# Changing a minibinder against an N-acetyltransferase domain-containing protein

The target is an N-acetyltransferase domain-containing protein from Actinomycetes.

Target sequence: MRLYTPADADALAALLTGSSWPFHGRPGVDAEAARGMTGGFHGDGVRAFWIGGALGVIRLVDLGDPTAVVDLRIAAAHRGRGLGPAALRFATSYAFAGFPGLRRVEGVTRLDNTAMRAVFTRCGYVKEGHHRRAWPAAGTWHDAITYAVLREDWASGTTTPVDWAS

Starting binder, the first template: KVAKFSFSVDDDVPFYYMYWQRLKRRIEAKGGDPDSILVIVRDPDGEKKVVSVSTMDKIFDILSNNPINKETLEKVKELLK

Modelled complex:
């Protein structure tokens, strides 16, 4: 995993324009939108990393908060090859090891993004919320699922389930 | 401590919309004022603007309920003048 820097902006734009993104805000990203997105991959509280050189990107935001949020994109041609779990495990360890005030890492995805939901589960993330009609994409409102991992579970290799009976 | 929210209008709207709502709820849960959030938006031309919380809500209303195209981004740019 190689750290993203502002010098990588053109390569990031190429990744974004070069794939369809069916579970993000828009499936196609044109060159203008891709250029506008690059500012969100660096800066205060943000760290992003290249997956396999240029096969995808993972970013952590809000690293100065007790909860950081993770976002993952893998180029369409390289999905389903174990890159997602490897990247998420790396980013999770980077966050907890590098940011001692961090209590948990959170991610959100669409209910119907079964591949990303499996990535969360394989990496020890636990479903914490089902947000009905909370994900706006192309004029349609989809359900979103939130997942998180706790520092103590990451440190000890355990998975503490949510007690939904409360 | 001043909570901060940074967003580029070209970035992934659903991801940042969920994050925005969560941030406001977290501040309210602690007895804080969500209107105190320092909000920085990068507009369609790449310019950073400090905006009110109510303006950020209007921006997300536009971006969430419309196709993301040049017309929609011009509406957002007008709010940022």
């Amino acid at each position: 995993m190689r750290l993203y820097t502002p010098a990588d902006a053109d390569a990031l734009a190429a990744l974004l324009t070069g794939s369809s993104w069916p579970f993000h805000g828009r499936p196609g990203v044109d060159a203008e939108a891709a250029r506008g997105m690059t500012g969100g991959f660096h800066g205060d509280g943000v760290r992003a990393f290249w997956i396999g050189g240029a096969l995808g990107v993972i970013r952590l935001v809000d690293l100065g908060d007790p909860t950081a949020v993770v976002d993952l994109r893998i180029a369409a041609a390289h999905r389903g090859r174990g890159l997602g779990p490897a990247a998420l495990r790396f980013a999770t360890s980077y966050a907890f090891a590098g940011f001692p005030g961090l209590r948990r890492v959170e991610g959100v995805t669409r209910l119907d993004n079964t591949a990303m939901r499996a990535v969360f589960t394989r990496c020890g993330y636990v479903k914490e919320g089902h947000h009905r009609r909370a994900w706006p994409a192309a004029g349609t409102w989809h359900d979103a699922i939130t997942y998180a991992v706790l520092r103590e579970d990451w440190a000890s290799g355990t998975t503490t389930p949510v007690d939904w009976a409360s | 401590k001043v909570a901060k929210f940074s967003f580029s209008v070209d970035d992934d709207v659903p991801f940042y919309y969920m994050y925005w709502q969560r941030l406001k709820r977290r501040i309210e849960a602690k007895g804080g004022d969500p209107d105190s959030i320092l909000v920085i938006v990068r507009d369609p031309d790449g310019e950073k603007k400090v905006v009110s919380v109510s303006t950020m809500d209007k921006i997300f209303d536009i971006l969430s309920n419309n196709p993301i195209n040049k017309e929609t981004l011009e509406k957002v740019k007008e709010l940022l003048k």

Every structure here, and every gain, loss or tie in binding, is computed rather than measured.

## P14S and I68P

Q: Do P14S and I68P together cost us anything in binding to the target?

A: Yes, predicted binding falls sharply, and the template stays. Binder P14, in the first helix, rests against target G25, W135 and P136, while binder I68, in a loop, lies against target R26. The mutant cannot be placed reliably on the target, so there are no new contacts to read, and neither change can be singled out.

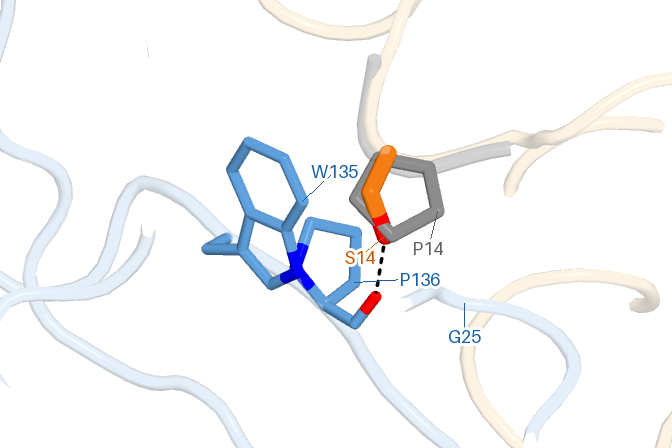
P14S beside target G25, W135 and P136, with the old side chain gray, the new one orange and the target residues blue. Dashes in these pictures mark polar contacts in a single prediction; only those that persist from model to model count as bonds in the text.

## D10Y and P67L

Q: In the computational model, do D10Y and P67L tighten or loosen the complex?

A: They tighten the modelled complex, and this mutant becomes the template. Both changes sit in binder loops. Y10 keeps the aspartate's contact with target A33 and G36 and also reaches target E32, touching it and forming a hydrogen bond. L67 meets target A138, where proline had no lasting partner. Either larger side chain may help by covering more surface.

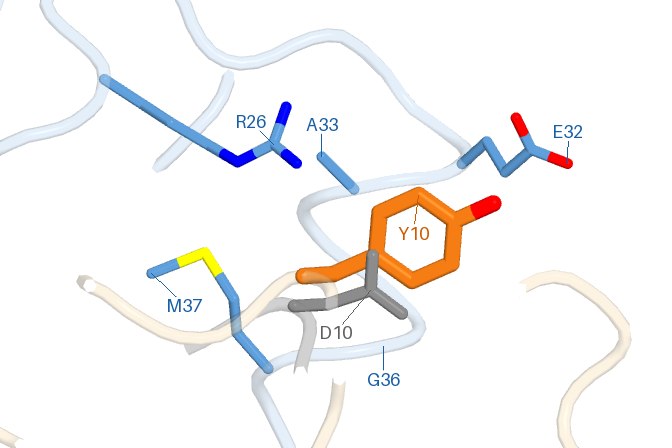
D10Y near target E32, A33 and G36.

## V13Q and Y16K

Q: Plainly put, do V13Q and Y16K help or harm binding?

A: They harm predicted binding badly and are dropped. In the binder's first helix, V13 only grazes target P136, while Y16 hydrogen-bonds to target R59. The mutant finds no dependable binding position. Lysine would bring a positive charge toward that arginine, a plausible problem, but V13Q may contribute too.

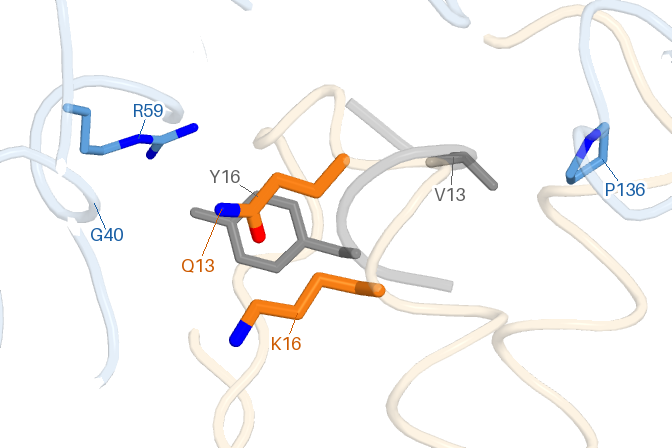
Y16K and V13Q with target G40, R59 and P136.

## D12T

Q: Is D12T a gain-of-affinity change?

A: No, it greatly reduces predicted affinity, so D12 stays. This binder loop residue lies against target H24, hydrogen-bonds to the backbone of target G25 and forms a salt bridge with target R73. With threonine, no convincing complex emerges. A neutral, branched side chain cannot replace the salt bridge, which suggests that the aspartate anchors the loop.

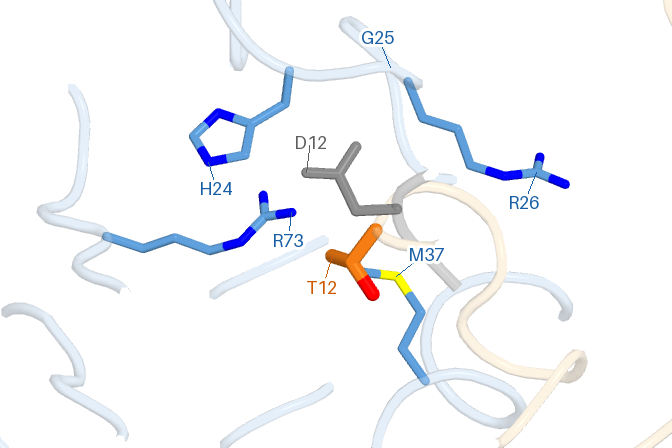
D12T laid onto the template's pose, near target H24, G25 and R73.

## N65K

Q: Hypothetically, would N65K make this binder worse or better at binding the target?

A: Far worse, by prediction, and N65 is retained. From the binder's second helix, N65 touches and hydrogen-bonds to target W141. Lysine makes no stable contact, and binder Y17 loses W141 as well. Asparagine can accept a hydrogen bond from the tryptophan ring, whereas a lysine side chain cannot, which may unsettle the patch.

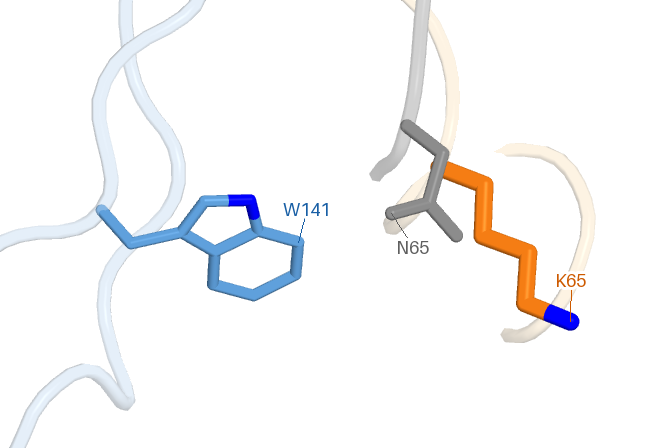
N65K beside target W141.

## Y19L

Q: Does Y19L cost us anything in binding?

A: No, it gains predicted binding and joins the template. Binder Y19, in the first helix, touches and hydrogen-bonds to target D62. Leucine trades this for nonpolar contact with target V69. Binder F15 also picks up target V61, and binder D11 forms a salt bridge with target R59. The valines seem to offer a hydrophobic patch that suits leucine well enough to outweigh the lost hydrogen bond.

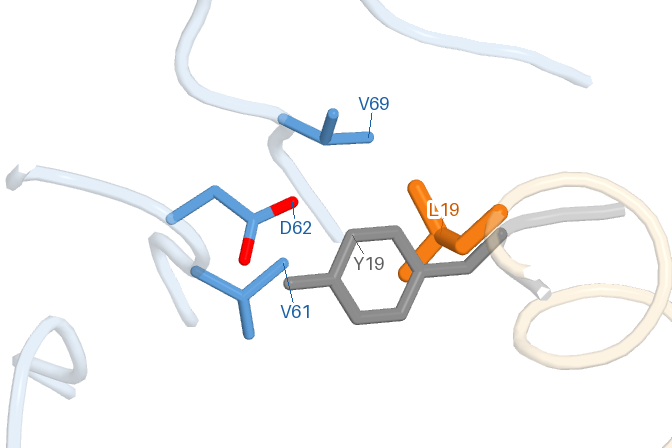
Y19L with target V61, D62 and V69.

## M18Y

Q: In the model, does M18Y tighten or loosen the complex?

A: It tightens the modelled complex and is carried forward. Binder M18, in the first helix, nestles among target V108, H131, W135 and A144. Tyrosine keeps V108, gives up the others, meets target T146 and hydrogen-bonds to target E106. Nearby, binder L19 reaches target V61, and binder R22 engages target D65 and the backbone of target T67. A ring with a polar tip probably suits this partly nonpolar, partly acidic site.

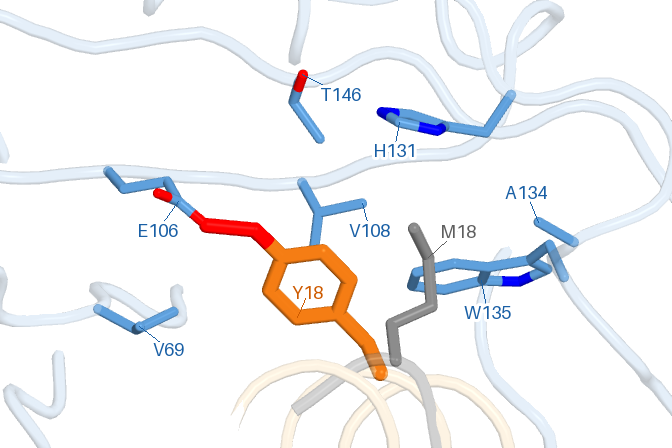
M18Y among target E106, V108, H131, W135 and T146.

## S64Y

Q: In plain terms, does S64Y help or harm binding?

A: It harms predicted binding, so serine stays. Binder S64, in the second helix, sits against target P136 and W141, and its backbone hydrogen-bonds to that of target G139. Tyrosine still touches P136 and W141, but the backbone bond goes, as does binder N65's hydrogen bond to W141. The bulky ring may prevent a close approach.

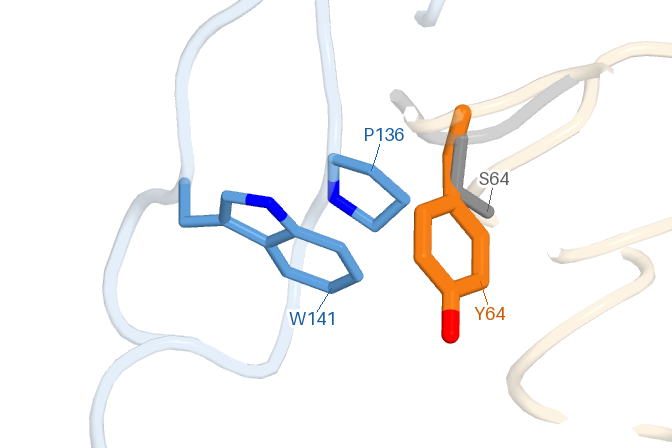
S64Y beside target P136 and W141.

## I27V and K48D

Q: Are I27V and K48D a gain-of-affinity pair?

A: No, predicted affinity is about the same, and neither is kept. Binder position 27 lies in the first helix and position 48 in the third strand. Neither has a lasting contact with the target before or after, consistent with the lack of effect.

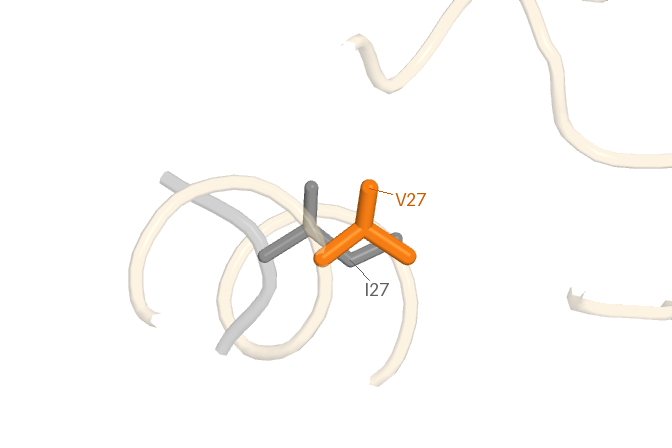
I27V, with no target residue close enough to draw.

## P14S

Q: Would P14S alone make the binder worse or better at binding?

A: Worse, in the prediction, and the template keeps proline. Binder P14 fits against target G25, W135 and P136. Serine hydrogen-bonds to W135 and to the backbones of G25 and P136, but stays packed only against W135. The new hydrogen bonds apparently do not repay the lost fit of the proline ring, perhaps because polar groups must shed water to form them.

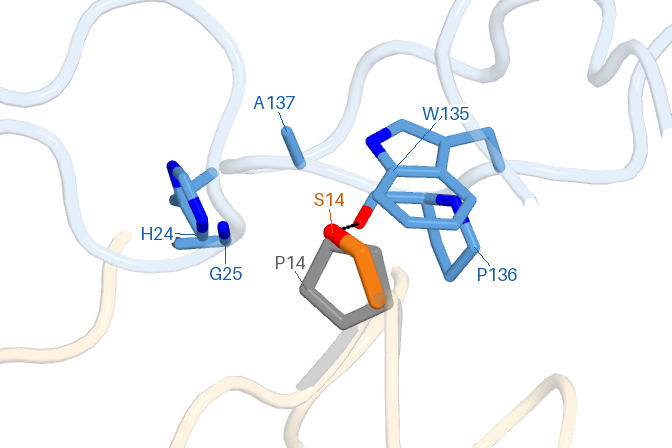
P14S with target G25, W135 and P136.

## I68R

Q: Does I68R cost us any binding?

A: Yes, predicted binding drops, and the change is discarded. Like isoleucine, arginine in this binder loop lies against target R26, but it now puts positive charge beside positive charge. Repulsion is a likely cause. Farther away, binder R22 also loses its contacts with target D65, T67 and V69.

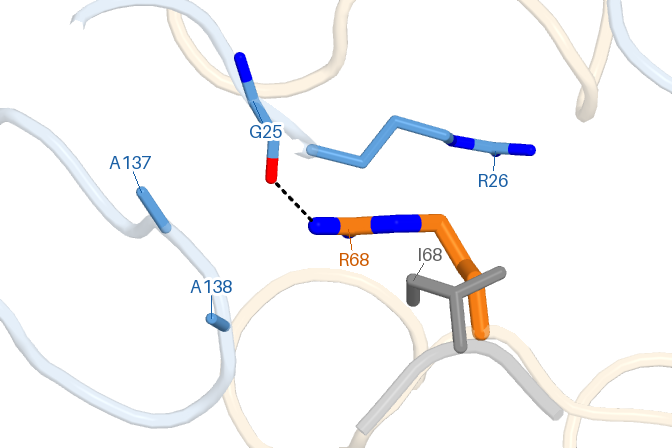
I68R near target R26 and A138.

## I68P

Q: In the model, does I68P alone tighten or loosen the complex?

A: Neither; the modelled complex is about as tight, and I68 stays. Proline exchanges target R26 for target A138, which binder L67 also touches, while binder S64 loses its backbone bond to target G139. These shifts may balance out. P14S now looks the likelier source of trouble in the earlier pairing with I68P, although that mutant has a different template.

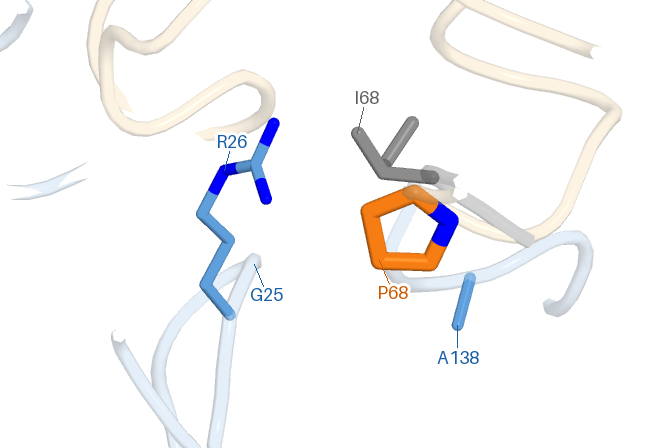
I68P near target G25, R26 and A138.

## S64R

Q: Simply put, does S64R help or harm binding?

A: It harms predicted binding and is not kept. Arginine remains against target P136 and W141 but lacks serine's backbone bond to target G139. Binder Y17 loses P136 and W141, and binder N65 loses its hydrogen bond to W141. Since tyrosine and arginine differ in chemistry yet cause similar losses here, size is the likely problem.

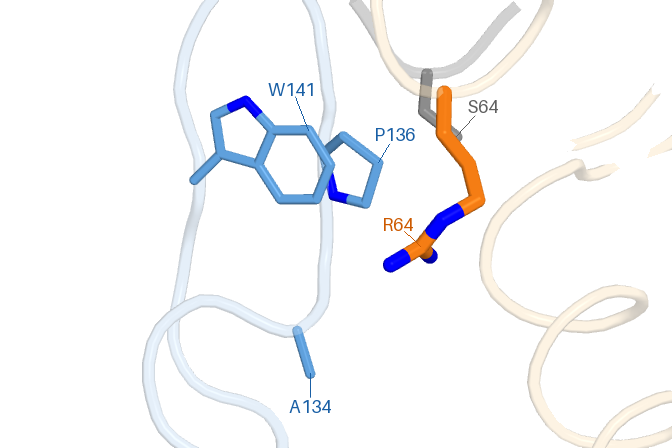
S64R with target A134, P136 and W141.

## R26K

Q: Is R26K in the binder a gain-of-affinity change?

A: No, computed affinity is essentially unchanged, and the template stands. Binder R26, in the first helix, rests against target D65 and forms a salt bridge with it. Lysine makes salt bridges with target D62 and D65. Either positive side chain seems to satisfy this acidic loop.

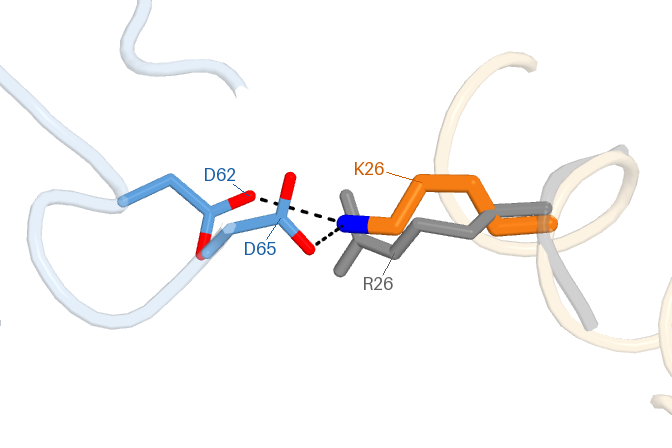
Binder R26K beside target D62 and D65.

## P14S and K81Q

Q: Hypothetically, would P14S with K81Q make binding worse or better?

A: Worse, as modelled, so both are dropped. Binder S14 again hydrogen-bonds to the backbones of target G25 and P136 and touches target W135, without proline's broader packing. Position 81, at the binder's end, has no regular target partner as lysine or glutamine. The outcome resembles that of P14S alone, pointing to the missing proline.

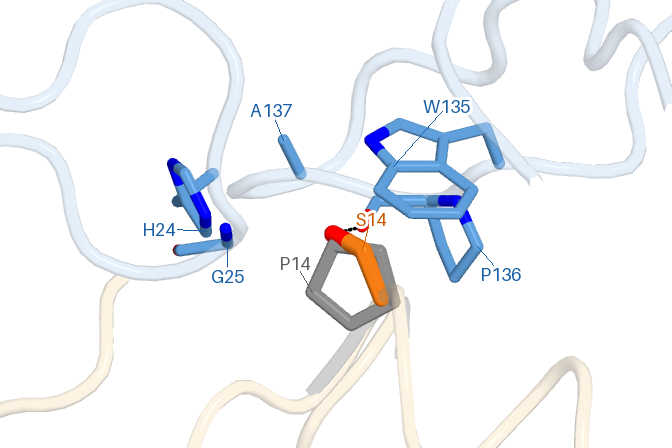
P14S near target G25, W135 and P136.

## I62V and I68P

Q: Do I62V and I68P cost us anything in binding?

A: No real cost; predicted binding holds, and the template is left as it is. Binder position 62, in the second helix, makes no lasting target contact with either side chain. P68 keeps isoleucine's contact with target R26 this time and adds target A138, while binder S64 again loses its bond to target G139. The loop appears to tolerate proline without benefiting.

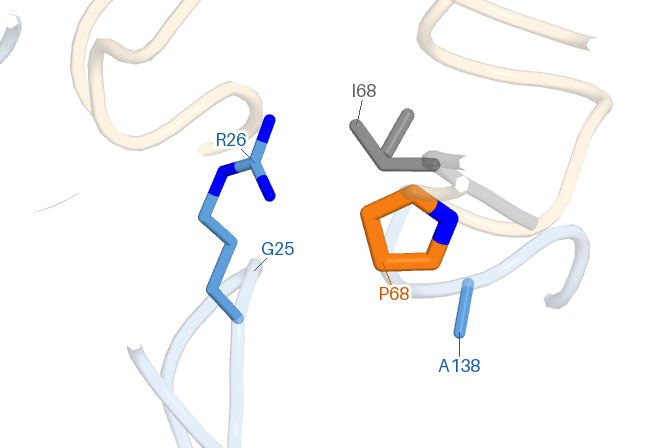
I68P with target G25, R26 and A138.

## D12N and Y18A

Q: In the model, do D12N and Y18A tighten or loosen the complex?

A: They loosen the modelled complex greatly and are rejected. The mutant has no trustworthy placement, so only the old contacts offer clues. Asparagine lacks the charge that pairs binder D12 with target R73. Alanine lacks the ring and hydroxyl with which binder Y18 meets target V108, T146 and E106. Either loss could matter, and this mutant cannot separate them.

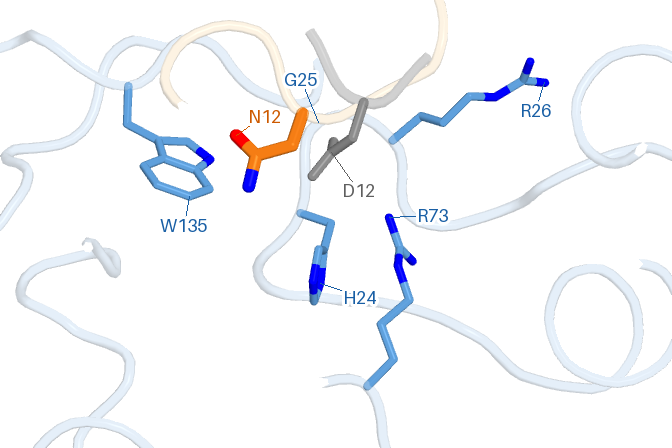
D12N near target H24, G25 and R73.

## K81Q

Q: Plainly, does K81Q alone help or harm binding?

A: Neither, really: predicted binding is about level, and K81 stays. The binder's terminal residue has no steady hold on the target in either form. Binder N65 gains some packing against target W141, with no evident benefit.

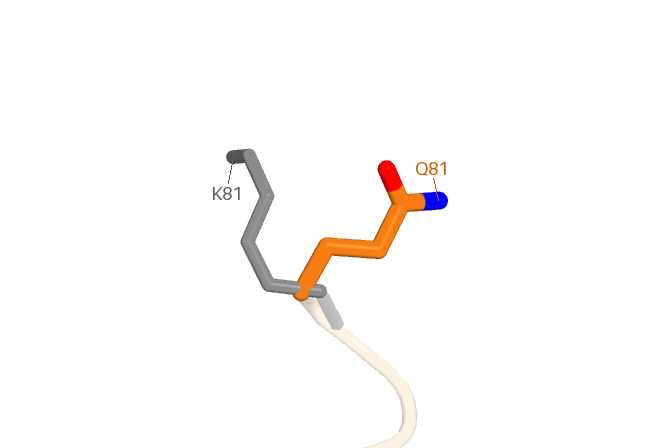
K81Q, with no target residue near enough to show.

## The resulting design

The best design overall is the template carrying D10Y, P67L, Y19L and M18Y. It is predicted to bind far better than the starting binder, with a confidently modelled interface.

Final sequence: KVAKFSFSVYDDVPFYYYLWQRLKRRIEAKGGDPDSILVIVRDPDGEKKVVSVSTMDKIFDILSNNLINKETLEKVKELLK

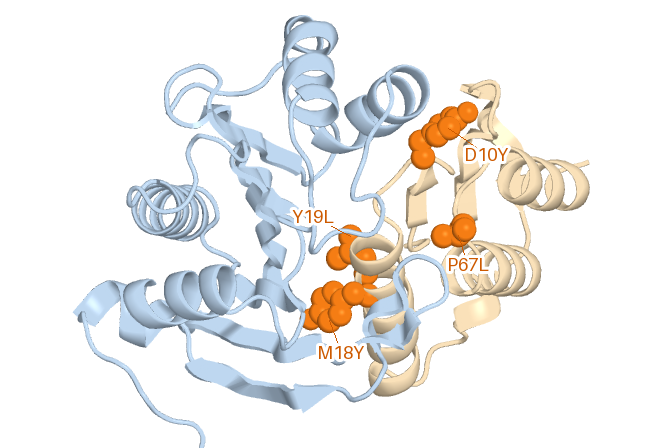
The whole final complex, with the target pale blue, the binder pale orange and the side chains that differ from the start as orange spheres.

## What this target wants from a binder

The predictions favor a first helix with a largely nonpolar face: P14 against target G25, W135 and P136, F15 and L19 on the patch around target V69, and Y17 against target P136 and W141. Tyrosine suits binder position 18, covering target V108 while bonding to target E106. Binder Y16 hydrogen-bonds to target R59, though its contribution is not isolated.

They also favor matched charges: aspartate at binder position 12 for target R73, and positive side chains at 22 and 26 for target D62 and D65, with lysine as good as arginine at 26. Near target W141, they prefer a small residue at binder position 64 and asparagine at 65. Binder Y10 and L67 help as a pair, although only Y10 keeps a steady contact in the final model.

The predictions argue against threonine at binder position 12, serine at 14, bulk at 64, lysine at 65, and arginine at 68 beside target R26. The changes tried away from the interface show no sign of improving predicted binding.